RelE is a bacterial toxin that cuts messenger RNA at the ribosome. The site our nanobody addresses combines a strand near RelE's N-terminus, the helices beside it and a loop at the C-terminal end of the chain.

Target sequence: MTYSLEFDRRALKEWNKLGDTLRQQFKKKLAEVLENPRIEANRLRQLPDCYKLKLRSAGYRLIYQVLDQEVVVFVVAIGKREREAAYQDAQDRISQQPADSLNLP

Starting nanobody: QVQLVESGGGLVQPGGSLRLSCAASGFTFSDYTMIWVRQAPGKGPEWIAYIFDGMPFYRDDSTKGRFTISRDNAKNTLYLQMTSLKPEDTALYYCARSEYSPRYYDYRGPGTQVTVSS

Predicted starting complex, target first:
């Protein structure tokens, strides 16, 4: 079963600020993740159901949460690796997720 | 002002095909996720396919092999190619615009009716 892809609003802004080359590299990795999102080697210990994708040469990380009931890979944060910014942003954003006002359940 | 206008619906026999179009205006089309939504009589709305950043997504396997979503950013148009249509596909089909999720939209069109019946 292929998961759909959704973004936290702040992570979407971070995605849109990436250059096209970085977005294409992430898209290639995400294509594999969407077929099998729970890759144990990439699991984040202190964030439940969260995983990371890295772009080694670019020094960027993408953090996503797996929502099995919704069949969604939820991108929580994107940032440069050397500052741990993506991890801190993901931690903050997960704890602040409101019940949403979805008009298409 | 944001405007979305669908076309291409109609009455078709089971096994038939239709191509839906959604003409967009009043916003930078390429910046948005675009969604096809359907609503059958007496039922809630159901997203069926969307495109994010050139990547197509389909809600479930039953429509994945029969429906194809695409967009042409130069023409500000979203498309849904439907094949092997079944009576259960009968619904109002509309396109919708979203920033971040196929489960939320801020604007939608009035829709185009698709009726699959003998």
């Amino acid at each position: 079963m292929t998961y759909s892809l959704e973004f936290d609003r702040r992570a979407l802004k971070e995605w849109n600020k990436l250059g096209d080359t970085l977005r294409q590299q992430f898209k290639k990795k995400l294509a594999e993740v969407l077929e099998n999102p729970r890759i144990e080697a990439n699991r984040l210990r202190q964030l439940p159901d969260c995983y990371k994708l890295k772009l080694r040469s670019a020094g960027y990380r993408l953090i996503y949460q797996v929502l099995d009931q919704e069949v969604v890979v939820f991108v929580v944060a994107i940032g440069k690796r050397e500052r741990e910014a993506a991890y801190q942003d993901a931690q903050d954003r997960i704890s602040q997720q409101p019940a949403d006002s979805l008009n298409l359940p | 002002q944001v405007q979305l206008v669908e076309s291409g619906g109609g009455l078709v026999q089971p096994g038939g095909s239709l191509r839906l179009s959604c003409a967009a205006s009043g916003f930078t089309f390429s910046d948005y996720t675009m969604i096809w939504v359907r609503q059958a009589p007496g039922k809630g709305p159901e997203w069926i396919a969307y495109i994010f950043d050139g990547m197509p997504f389909y809600r479930d396997d039953s429509t994945k092999g029969r429906f194809t979503i695409s967009r042409d950013n130069a023409k500000n148009t979203l498309y849904l190619q439907m094949t092997s249509l079944k009576p259960e596909d009968t619904a109002l089909y509309y396109c919708a615009r979203s920033e971040y999720s196929p489960r939320y939209y801020d604007y939608r069109g009035p829709g185009t009716q698709v009726t699959v019946s003998s």

Every structure and outcome here is computed, not measured in an assay. Each variant is built on and compared with the best design so far, the baseline. Numbering is sequential along each chain rather than by antibody convention, and residues belong to the nanobody unless marked as the target's.

## Variant 1: G54D

Problem: Does G54D, in CDR2, favour binding or disfavour it?

Solution: It disfavours predicted binding. Glycine has no steady contact, while D54 forms a salt bridge with target K27. However, neighbouring D53 loses its hydrogen bonds to target W15 and K27, so the new aspartate may disrupt a better arrangement.

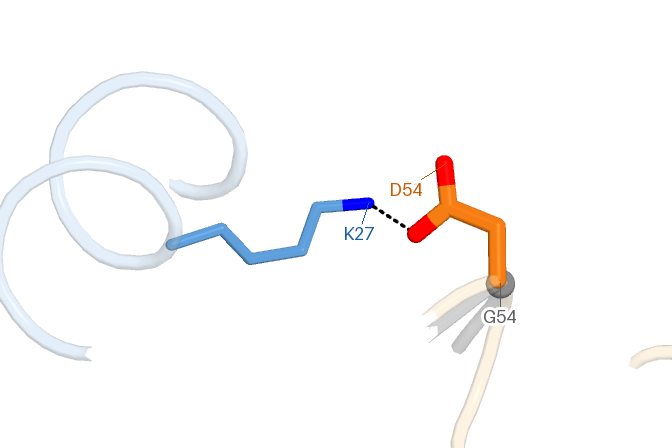
G54D beside target K27, with the old residue gray, the new one orange and the target blue. Here and below, any dashes link polar atoms that lie close in one sampled model; a bond that most other predictions lack is treated as absent in the text.

## Variant 2: E99F and Y100W

Problem: How does the variant with E99F and Y100W, in CDR3, bind compared with the baseline?

Solution: About equally well in the prediction, so the baseline stays. W100 keeps the backbone hydrogen bond to target F7 and packs more widely, but F99 gives up a salt bridge to target R9. The effects may cancel.

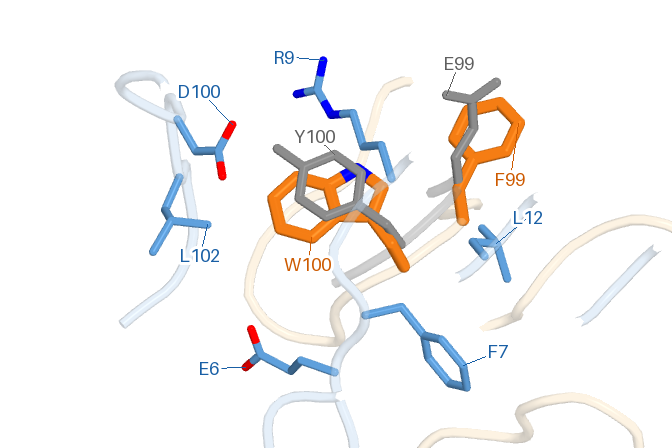
E99F and Y100W near target F7, R9 and L12.

## Variant 3: R59V

Problem: What happens to predicted affinity with R59V, in CDR2?

Solution: It falls sharply. R59 hydrogen-bonds to the backbone of target P105, which a short, nonpolar valine side chain cannot do. The variant has no reliable placement on RelE.

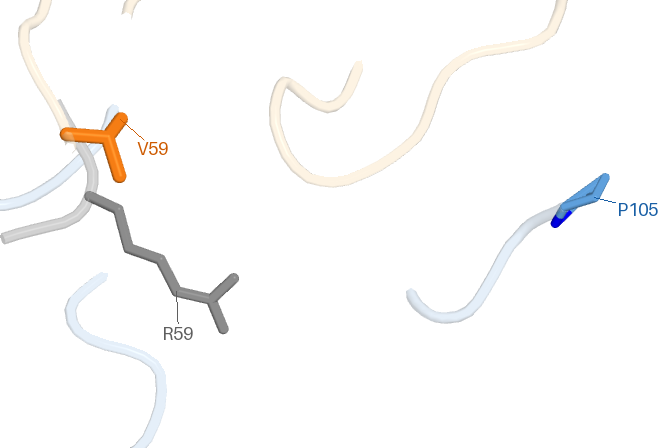
R59V beside target P105.

## Variant 4: Y100F

Problem: Say we put Y100F into CDR3. Gain, loss or no real change?

Solution: No real change is predicted, and tyrosine stays. F100 still lies against target R9, though the backbone hydrogen bond to target F7 goes. The hydroxyl seems dispensable in this setting.

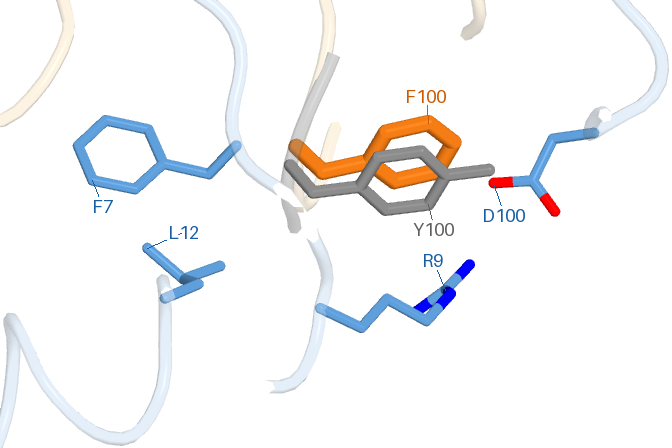
Y100F near target F7, R9 and D100.

## Variant 5: R103W

Problem: Is there any binding benefit from R103W, in CDR3?

Solution: None: it is a major predicted liability. R103 forms a salt bridge with target E6 and pairs its backbone with target N103 and L104. Bulky, neutral tryptophan cannot supply that charge, and no convincing complex emerges.

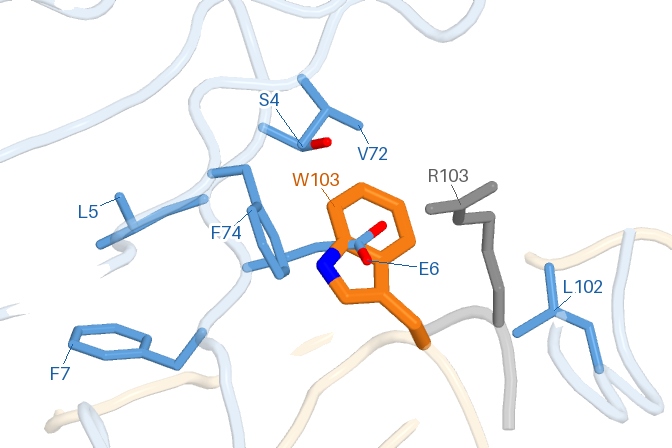
R103W laid onto the earlier design's pose, near target E6, F74 and L102.

## Variant 6: D31L, S101N and Y104N

Problem: Do D31L in CDR1, plus S101N and Y104N in CDR3, favour binding or disfavour it?

Solution: They favour predicted binding and all join the baseline. Position 104 trades packing against target N103 for a hydrogen bond to the backbone of target S101. N101 loses serine's hydrogen bond to target E6, and position 31 has no steady contact either way. The small amide at 104 may suit the loop's exposed backbone, but no change is tested alone.

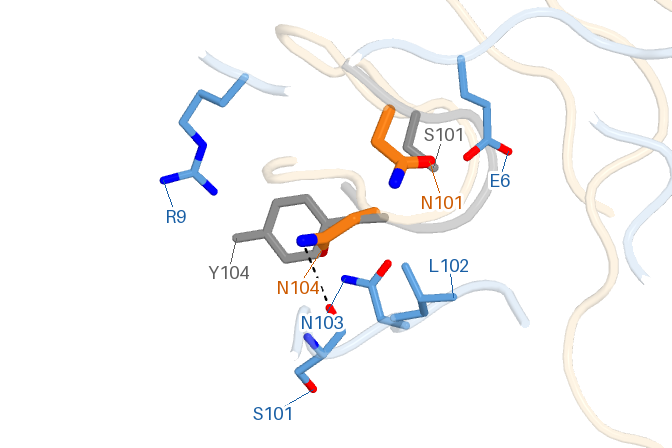
S101N and Y104N near target E6, S101 and N103.

## Variant 7: R103I and Y105F

Problem: With R103I and Y105F in CDR3, how does binding compare with the baseline?

Solution: It is predicted to be far weaker, with no dependable pose. Isoleucine cannot form the salt bridge to target E6. Phenylalanine retains the ring that Y105 rests against target N103 and L104, making R103I the likelier, though unproven, cause.

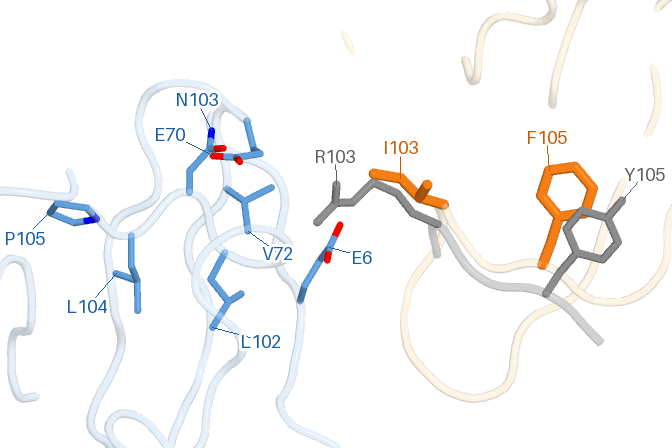
R103I and Y105F near target E6, N103 and L104.

## Variant 8: N104V and Y105R

Problem: How does predicted affinity respond to N104V and Y105R, in CDR3?

Solution: It falls. R105 hydrogen-bonds to the backbone of target P105, but tyrosine's packing and N104's bond to target S101 disappear. Framework V37 and P45 also lose touch with target L104, suggesting that this leucine is no longer well enclosed.

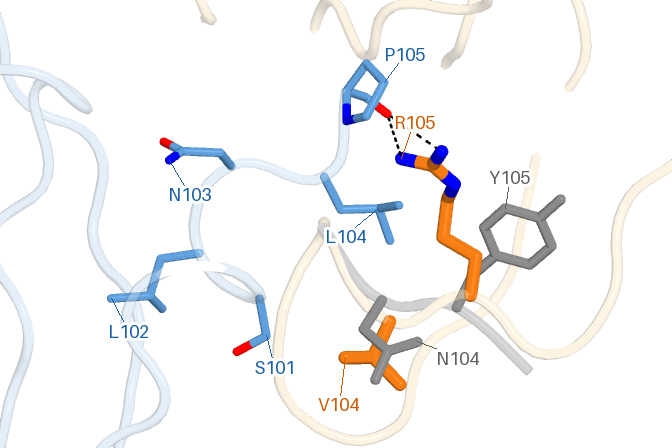
N104V and Y105R along target residues S101 to P105.

## Variant 9: I35Y, D53F and Y105D

Problem: Suppose we make I35Y, D53F and Y105D, one in each CDR. Gain, loss or no real change?

Solution: A large predicted loss, leaving the pose uncertain. D53F removes the carboxylate serving target W15 and K27. Near target L104, Y105D swaps a ring for a charge and I35Y adds bulk. Any of these could hurt.

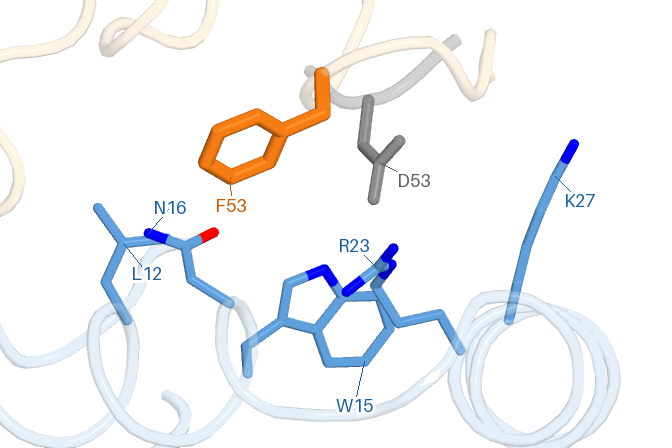
D53F near target W15, R23 and K27.

## Variant 10: F57S, R103P and Y105W

Problem: Any benefit from F57S in CDR2 with R103P and Y105W in CDR3?

Solution: No, predicted binding is far worse, and the complex cannot be placed reliably. Serine lacks the ring that covers target S4, L5 and L34. Proline removes both the charge facing target E6 and a backbone hydrogen-bond donor, while tryptophan may crowd target L104.

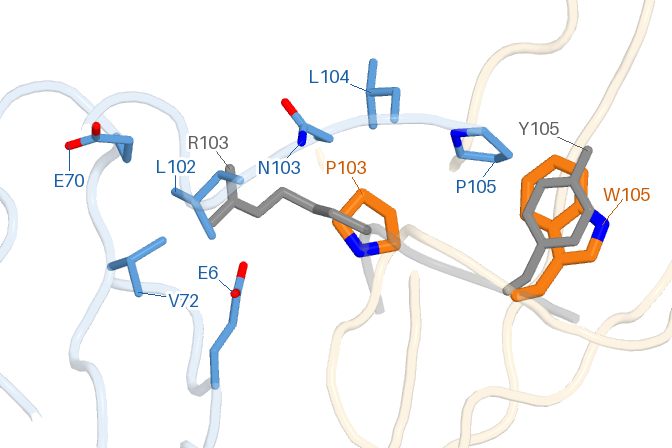
R103P and Y105W near target E6, N103 and L104.

## Variant 11: T33I and E99D

Problem: Do T33I in CDR1 and E99D in CDR3 help binding or hinder it?

Solution: They are predicted to help, and both are carried forward. In the current baseline E99 only grazes target L12, whereas the shorter D99 forms a salt bridge with target R9. I33 brushes target L12, where threonine has no steady contact, and L31 now meets target N16. The loops may sit better together, though the credit cannot be divided.

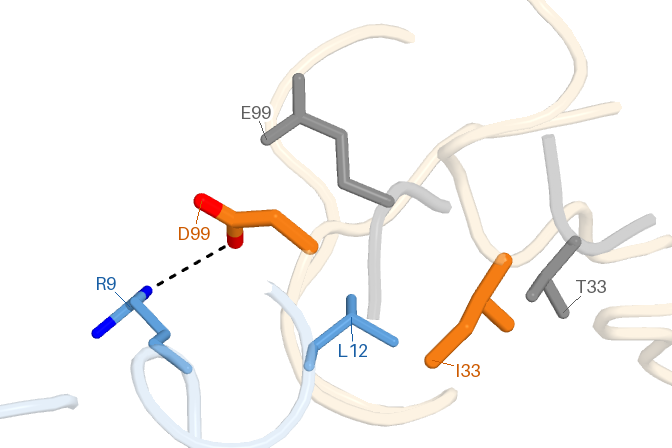
T33I and E99D near target R9 and L12.

## Variant 12: R59F

Problem: How does the CDR2 variant R59F bind relative to the baseline?

Solution: Far more weakly, as modelled. F59 loses the hydrogen bond to target P105 and finds no steady replacement, while V37 and P45 release target L104. Taken with R59V, this suggests that arginine pins the target's tail in place.

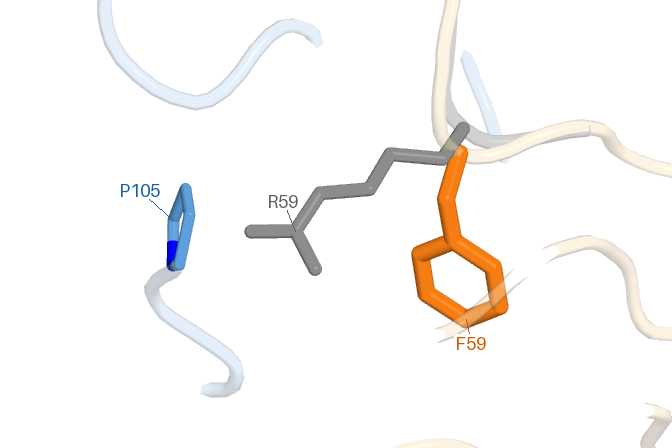
R59F beside target P105.

## Variant 13: Y50L, M55V and D99R

Problem: What do Y50L and M55V in CDR2, with D99R in CDR3, do to predicted affinity?

Solution: It drops steeply, and no trustworthy pose remains. Leucine cannot copy Y50's hydrogen bond to the backbone of target L5, valine has less reach toward target L5 and K27, and R99 may repel target R9.

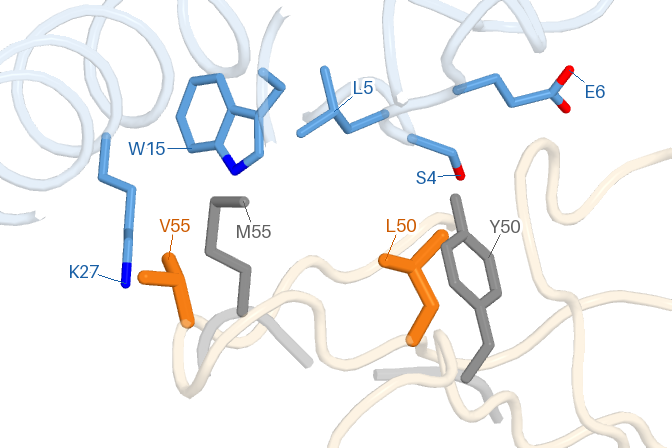
Y50L and M55V near target L5 and K27.

## Variant 14: D99L, Y100F and N101S

Problem: Say CDR3 receives D99L, Y100F and N101S. Gain, loss or no real change?

Solution: A large computed loss. The restored serine hydrogen-bonds to target E6 and F100 still touches target R9, but L99 cannot form a salt bridge with that arginine, and L31 leaves target N16. The missing charge may matter, though variant 2 tolerates a similar loss in another setting.

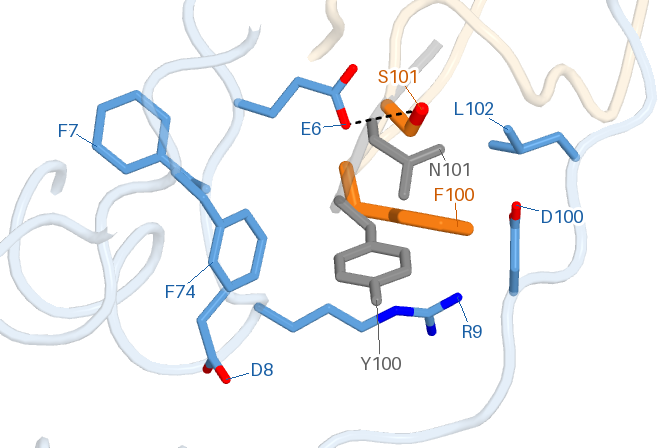
Y100F and N101S near target E6, F7 and R9.

## Variant 15: F52E, D53A and N104I

Problem: Does binding benefit from F52E and D53A in CDR2, plus N104I in CDR3?

Solution: No, they are a severe predicted liability, with no clear binding pose. F52E puts charge where a ring meets target F7, L12 and W15, and D53A removes the partner of target R23 and K27. N104I changes a residue touching target L102. Their separate costs are unknown.

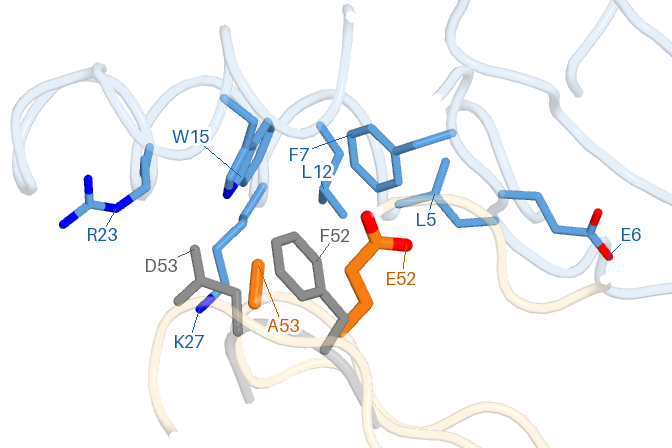
F52E and D53A laid onto the earlier design's pose, near target F7, W15, R23 and K27.

## Variant 16: F52L

Problem: Does F52L, in CDR2, favour binding or disfavour it?

Solution: It favours predicted binding and enters the baseline. Leucine keeps contact with target F7 but gives up target L12 and W15, while I33 settles against target L12. The contacts alone do not explain the gain, though a smaller hydrophobic residue may let its neighbours fit better.

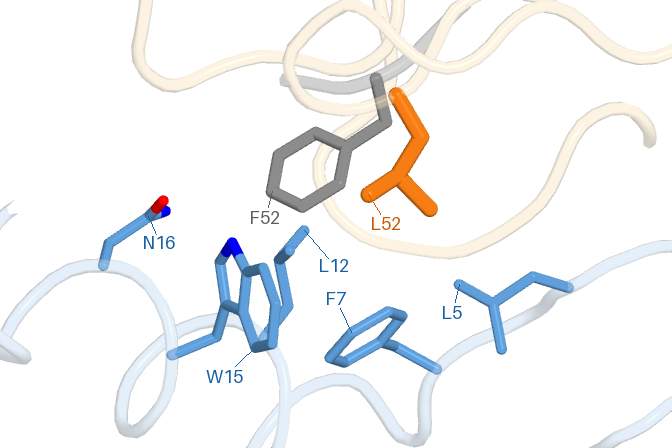
F52L near target F7, L12 and W15.

## Variant 17: L52F and Y100F

Problem: With L52F in CDR2 and Y100F in CDR3, how does binding compare with the baseline?

Solution: It is expected to be much weaker. F52 regains its broader contacts, but I33 loses target L12 and L31 loses target N16. In this baseline Y100 hydrogen-bonds to target D100 and lies against target F7, D8 and R9, and F100 keeps only the last contact. Undoing F52L probably hurts, and the hydroxyl may matter more than in variant 4.

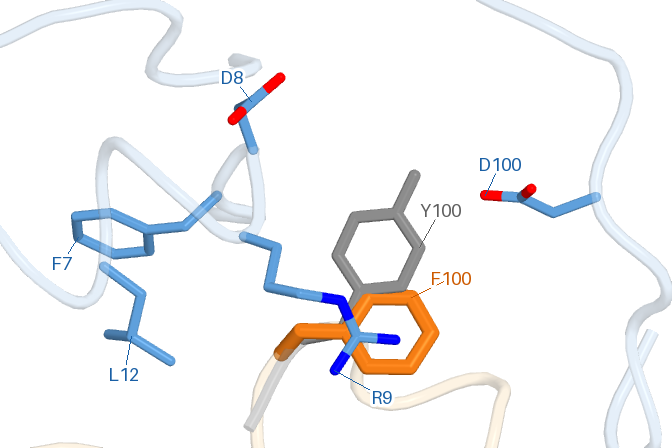
Y100F near target F7, D8, R9 and D100.

## Variant 18: Y50M

Problem: How does Y50M, in CDR2, shift predicted affinity?

Solution: It falls a long way, and the pose becomes unreliable. Methionine has neither tyrosine's ring nor the hydroxyl that bonds to the backbone of target L5, and either loss could be responsible.

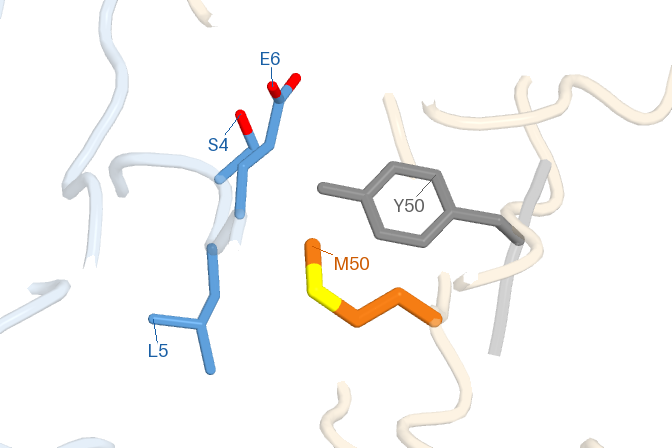
Y50M near target S4, L5 and E6.

## What RelE wants from a binder

The best design is variant 16, predicted to bind far better than the start. It carries D31L, T33I, F52L, E99D, S101N and Y104N.

Final nanobody: QVQLVESGGGLVQPGGSLRLSCAASGFTFSLYIMIWVRQAPGKGPEWIAYILDGMPFYRDDSTKGRFTISRDNAKNTLYLQMTSLKPEDTALYYCARSDYNPRNYDYRGPGTQVTVSS

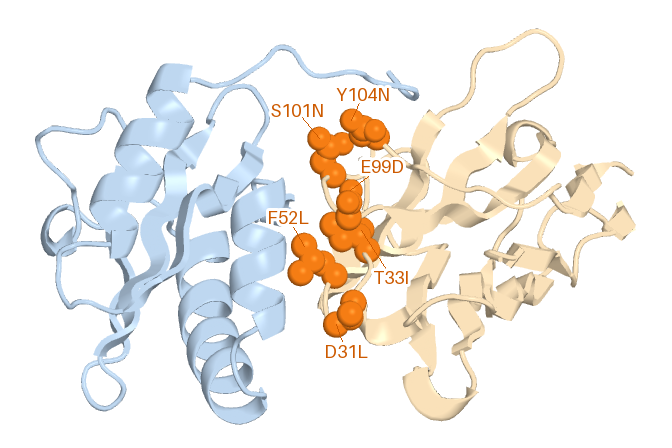
The final complex, with RelE pale blue, the nanobody pale orange and the changed side chains as orange spheres.

Along RelE's strand and helices, the predictions favour well-fitted hydrophobic side chains: leucine over phenylalanine at 52, accompanied by I33, M55 and F57. They also favour tyrosine at 50, bonded to the backbone of target L5. An aromatic residue at 100 covers target R9, with tyrosine the safest choice in the final setting.

Around this core, the favoured designs match charges: D53 with target R23 and K27, D99 with target R9, and R103 with target E6. They hold the backbone of RelE's tail through R59, R103 and N104, while V37, P45 and Y105 surround target L104.

The predictions argue most directly against hydrophobic replacements for R59 or R103, methionine at 50 and an extra acid at 54. Removing the acid at 53, reversing the charge at 99 or adding charge at 52 or 105 also looks risky, although that evidence comes only from combined changes.